Minibinder mutants against the ATP-dependent Clp protease proteolytic subunit

The target was the ATP-dependent Clp protease proteolytic subunit.

Target sequence: MEFGKFEHAFFNQTNESKDEHILVISGAIGESNYFYDATSAKDVRNALKNVEAKTIRIKLNSPGGDAFQGLEIYNYIKDLDAHVIVEVTALAASAGSIIAMGADEIIMRTGSTMMIHNASTFCYGDKEEMQTTYDRLEKIDSSIVDVYVSRTGLSKEEVKELLDNETWFTASEAVEKGFANSYETKEKDNGMKVKQDLNTNINNELVNQEVKDESNVNTKDYLKTLLF

Starting binder sequence: MTALEKFEARMFDLMGRLLKTTDPEEARRIAEEMIAAMNQFVKDQGDGGPVSRFPPSSDLGSMEARYQLVEAVQAFLEKQKRKAQ

Computed backbone of the complex, before any changes:
């Protein structure tokens, strides 16, 4: 896994024998620019608008990016008639994890991770602009909380604590806490597939462990990052 | 070259290097240099307050911080170009 430059990929694969359409999303979420390519909500809509397959599989590997683009993709795939599977192939972080929450089924591949945290930005200006930016981030974070609550059934307080702590989940932890549906250990070429399927009800007690947060909320807000 | 043009050229170089490096400590140093350069440019122009990050992060070398900083610098440059019209 490359930390310095996350490689961009965005393309369709089709599995006609299974009536399944496969979309690969790798890299930053947002509008492409001079310095890097990214996947926008428009890109996803254009890739899927004419798809008639009963199942859409999104192979996702993303460090995140633009929270609003992520939310738009989330709502778009949530509204599709097809059965949408998000397969986290290495990382679903930040806006990437938001996109994953829109699927009907979320599968964590062996060794994959998920990360959730609050929105963040850089701000230029006087005290009033700094306060306005802070207040906007509070509202964005609240909207992000709703996405994860909808998926996991955890309380808003529990989700907020996880976001404040910049929580990383292994594949099994994501399933246990309700952020994913299953994780997969797959043996190639013998036709056998070992899969641990859990539903959100099984995971309802894993997040109730109290996280001692001795730093104040403002400090944690300053320590978390997302593109906006 | 104007001050804005010199600043833009510097920031383009730093943004390119920031996105290419695989060393988190080098990324942090580049990010700090970019923030310092923005603050110095604002000071030299007599404009408003400093550049701040919300929320603050001790890990300016993270992938998230790199993308955020590049987006912020591009937005800042765009604002400065509109002022120069």

All structures and binding outcomes here were computational predictions, and none was measured.

Binder mutant E64Q was predicted to bind far worse than the starting design, which served as the baseline. In helix 3, E64 had only grazed target P63 and H117, and with glutamine the binder could not be placed reliably. The side chains are similar in size, so the charge or hydrogen-bonding pattern may have mattered, although such light contacts did not explain the size of the loss. E64 was kept.

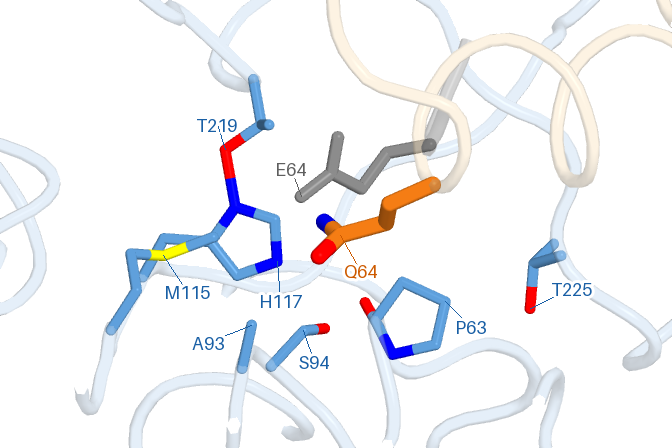
E64Q near target P63, S94 and H117, with the old side chain gray, the new one orange and target residues blue. Each close-up shows one of several predicted models, with close polar atoms joined by dashes; only those that persist from model to model count as bonds in the text.

P55R had an essentially neutral predicted effect and was not adopted. The proline, in the loop after the binder's strand, had rested against target S120. With arginine the binder shifted, and the new side chain only brushed target L227, giving no apparent advantage.

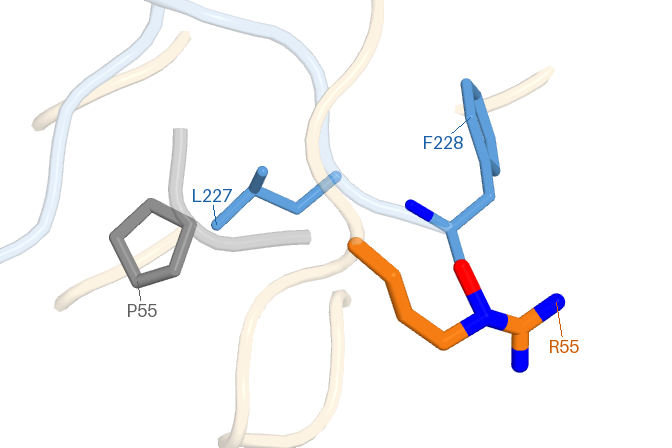
P55R near target L227 and F228, with the old binder laid onto the new pose.

For Q68Y, in helix 3, the predicted effect was negative. Glutamine had hydrogen-bonded to the backbone and side chain of target S120 and lain against target F122, whereas the mutant had no dependable binding position. A bulky, rigid tyrosine probably could not reproduce those polar contacts, and Q68 stayed.

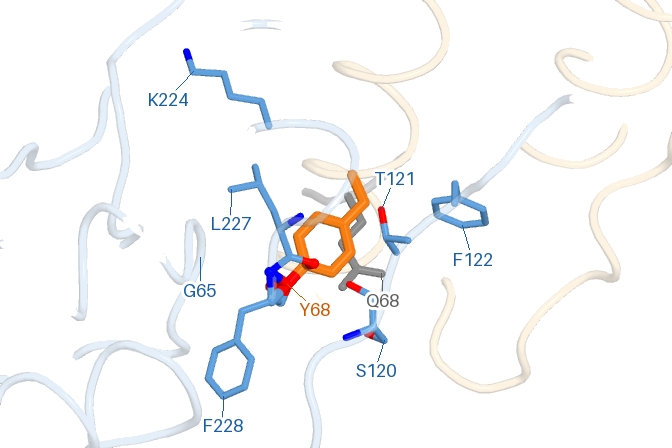
Q68Y beside target G65, S120, T121 and F122.

A72F, also in helix 3, was predicted to bind far better and became the baseline. Alanine had reached only target F122, while phenylalanine extended across F122, C123 and Y124 of that target strand. Binder P50 also gained a backbone hydrogen bond with target G125. The ring likely filled space beside the target's aromatic side chains, which may have steadied the neighboring strand pairing.

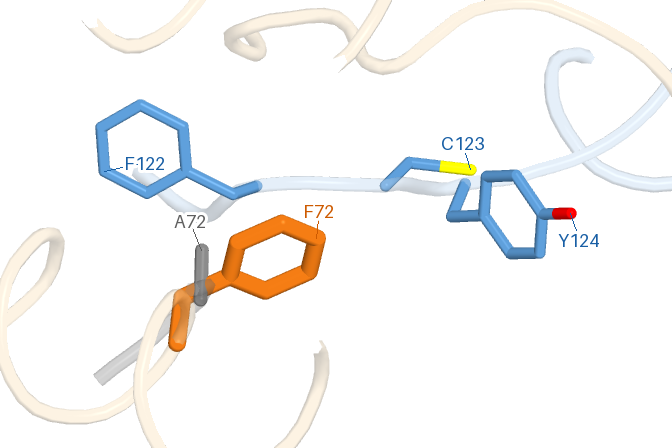
A72F beside target F122, C123 and Y124.

Added to that baseline, F54L had a positive predicted effect and was carried forward. At this position in the binder's strand, both residues made a backbone hydrogen bond with target T121 and contacted target C123, M130 and T133. Elsewhere, binder E71 gained a hydrogen bond to target Y36, and binder E64 lost one to the backbone of target G65. Leucine may have fitted more easily between the target's strand and helix, but the contacts did not establish why it was favored.

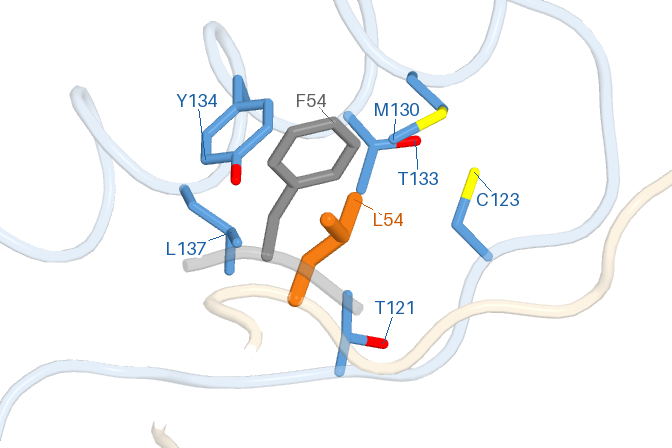
F54L among target T121, C123, M130 and T133.

The loop mutant T22D was predicted to bind about as well as the A72F/F54L baseline and was set aside. Threonine had skimmed target G4 and K5, and aspartate only skimmed K5, forming no salt bridge despite the opposite charges. Binder L54 lost its contact with target C123 at no evident cost.

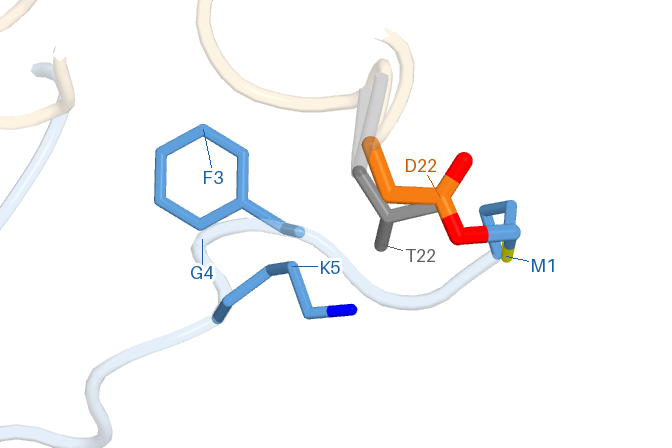
T22D near target F3, G4 and K5.

Shortening an acidic side chain in helix 3 with E71D left predicted binding about the same. Glutamate had hydrogen-bonded to target Y36 while sitting near the like charge of target D66. Aspartate avoided that proximity, lay against Y36 and hydrogen-bonded to both target N33 and Y36. These seemingly favorable contacts brought no clear benefit, so E71 remained.

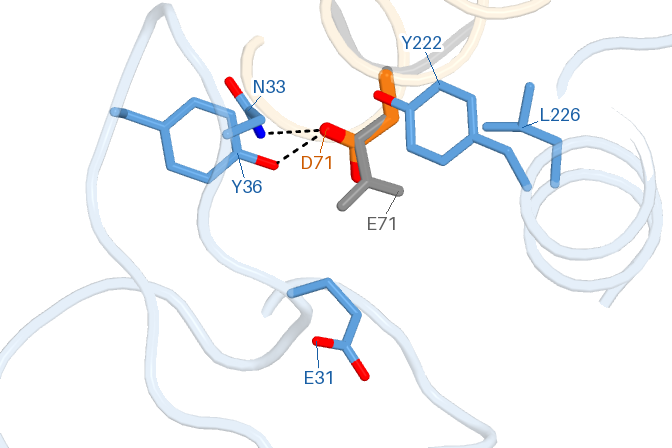
E71D near target E31, N33 and Y36.

The predicted effect of F72I was strongly negative. Isoleucine kept the contact with target F122 but no longer reached C123 or Y124, and the binder shifted. Binder I35 came away from target F122, binder V51 left target Y124, and the backbone bond between binder P50 and target G125 disappeared. Alanine and isoleucine are both nonpolar, so the advantage of F72, which was retained, probably lay in the reach and flat shape of its ring.

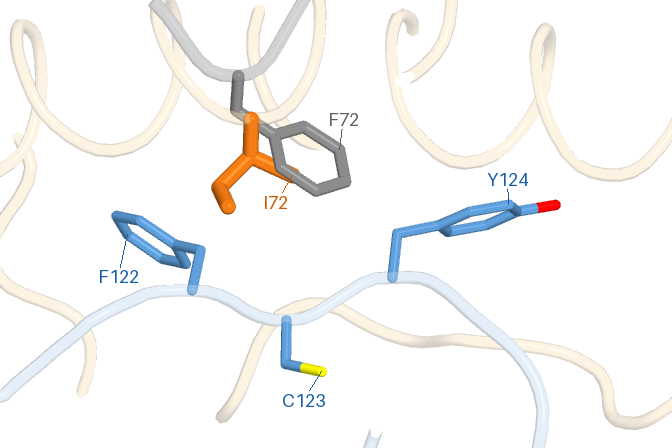
F72I beside target F122, C123 and Y124.

R17E, a charge reversal in helix 1, made little difference to predicted binding and was not kept. Neither side chain had a persistent contact with the target, which likely explained the tolerance.

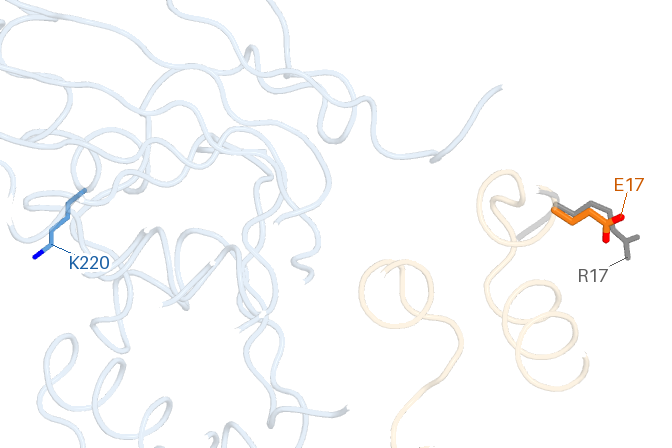
R17E shown with target K220.

With Y67R, in helix 3, the design was predicted to bind far worse. Tyrosine had nestled against target A28, Y36 and P63, with a hydrogen bond from its backbone to Y36. Arginine still touched A28 and Y36 but lost P63 and that bond. Binder M63 and V70 also lost their respective contacts with target P63 and Y36, and binder Q74 lost its hydrogen bond to target N33. A new contact between binder T22 and target F3 did not compensate. A flexible, charged side chain seemed a poor substitute for a ring on this largely nonpolar patch, and Y67 stayed.

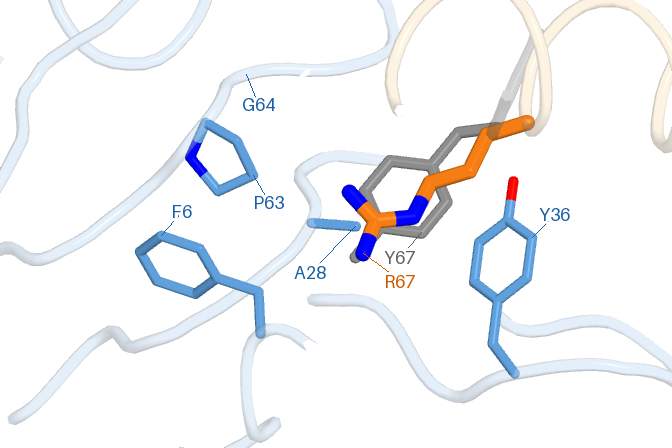
Y67R among target F6, A28, Y36 and P63.

P50E, in the binder's strand, was predicted to bind better and joined the baseline. Glutamate preserved the backbone hydrogen bond with target G125 and added contact with target M130, while binder E64 regained its bond to the backbone of target G65. No salt bridge appeared, so the benefit may have come from the longer side chain reaching the methionine, or from freeing the strand of proline's backbone constraint.

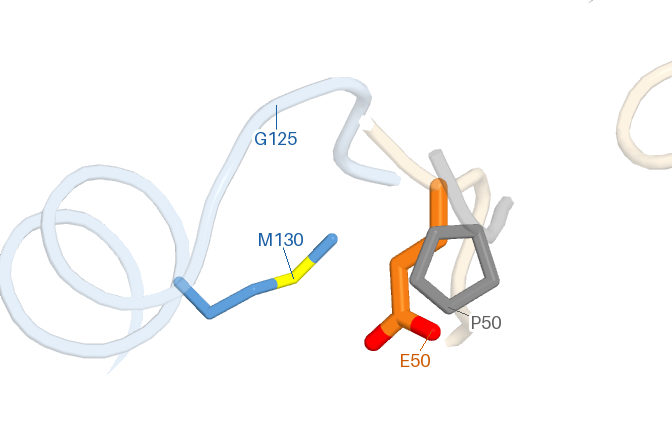
P50E beside target G125 and M130.

Tried again on the A72F/F54L/P50E baseline, T22D had a neutral predicted effect. Here threonine had no lasting target contact, and aspartate made only glancing contact with target K5. Binder M63 picked up a contact with target G4 without an evident benefit, and the mutation was left out.

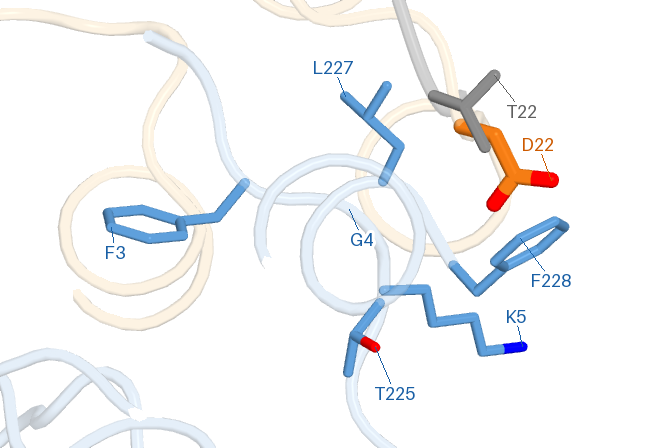
T22D near target F3, G4 and K5.

The helix 1 mutant K20A was predicted to bind much like the baseline and was not adopted. Lysine had lightly brushed target F3 and K5, whereas alanine made no consistent contact, suggesting that this edge of the interface contributed little.

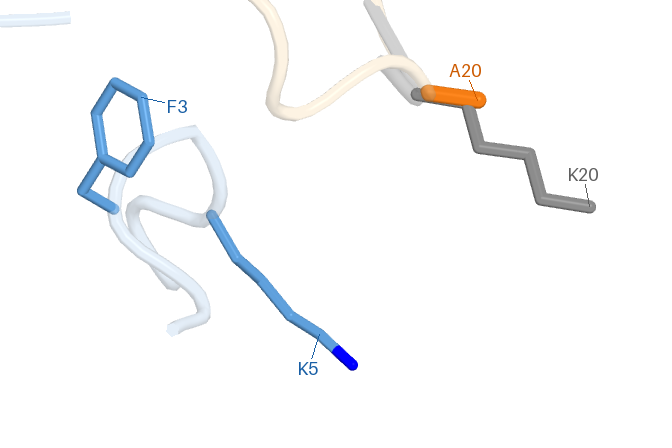
K20A near target F3 and K5.

For R66T, the predicted effect was negligible, and arginine was retained. Although the position lay next to binder Y67 in helix 3, neither arginine nor threonine engaged the target in a sustained way.

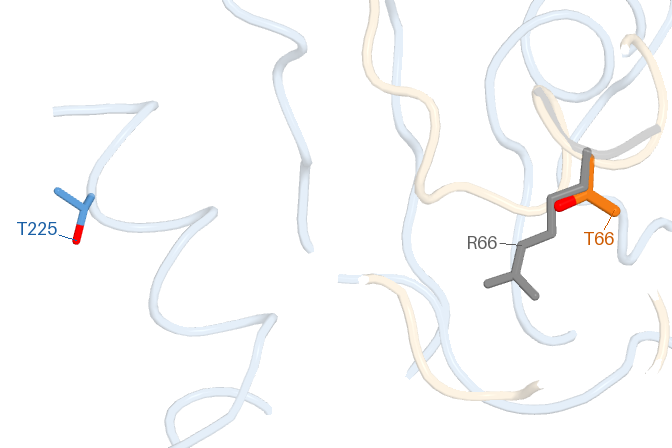
R66T shown with target T225.

D47K, in the loop before the binder's strand, left predicted binding roughly unchanged. Aspartate's hydrogen bond to target Y124 gave way to a faint lysine contact, but the backbone of binder G48 bonded to Y124 instead. Binder M63 gained contact with target E2, while binder E50 lost contact with target M130. These changes may have offset one another, and D47 was kept.

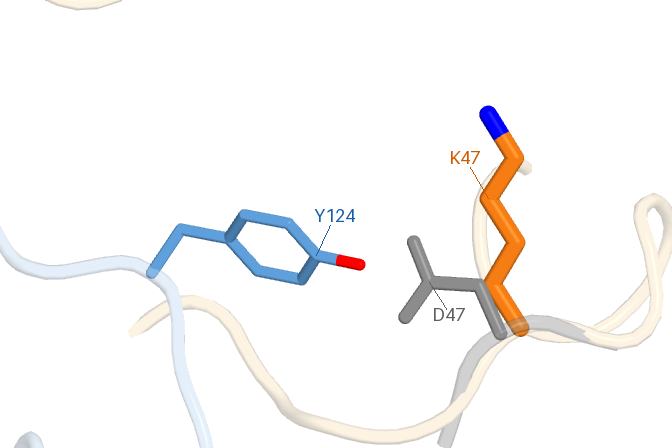
D47K beside target Y124.

The best design overall was P50E/F54L/A72F. It was predicted to bind far better than the starting design, and its interface was modelled with confidence.

Final binder sequence: MTALEKFEARMFDLMGRLLKTTDPEEARRIAEEMIAAMNQFVKDQGDGGEVSRLPPSSDLGSMEARYQLVEFVQAFLEKQKRKAQ

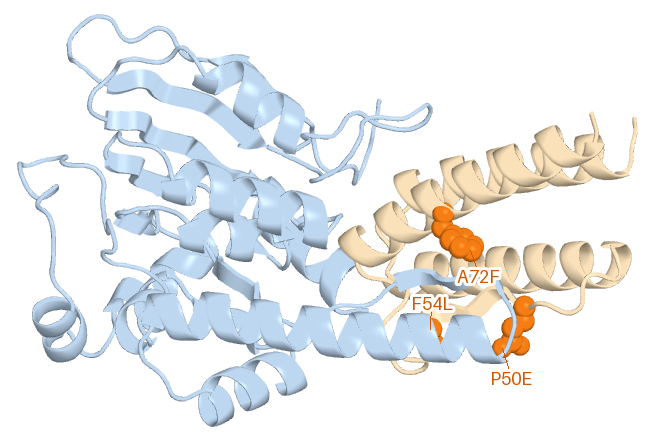
The final complex, with the target pale blue, the binder pale orange and the side chains changed by P50E/F54L/A72F as orange spheres.

The predictions favored a binder that paired a strand with the target's T121 to G125 strand and covered its aromatic side chains. Binder E50, S52 and L54 supplied the backbone hydrogen bonds and also contacted target M130, with glutamate preferred over proline at 50 and leucine over phenylalanine at 54. Binder position 72 favored an aromatic ring spanning target F122 to Y124. Around it, binder I35, L60 and L69 helped cover target F122, and binder V42, V51 and F76 covered target Y124.

Against the target's loops, the predictions favored tyrosine at binder position 67, beside target A28, Y36 and P63, while nonpolar binder F12, M15, L19 and V70 surrounded target F35. Glutamine was preferred at binder position 68, bonding in the final model to the backbone of target G65 and S120, and glutamate at 64, bonding to target G65, S94 and H117. The changes to avoid in the binder were a smaller aliphatic residue at 72, arginine at 67, a bulky ring at 68 and a neutral amide at 64. The mutations tried at binder positions 17, 20, 22, 47, 55, 66 and 71 were tolerated but offered no clear predicted gain.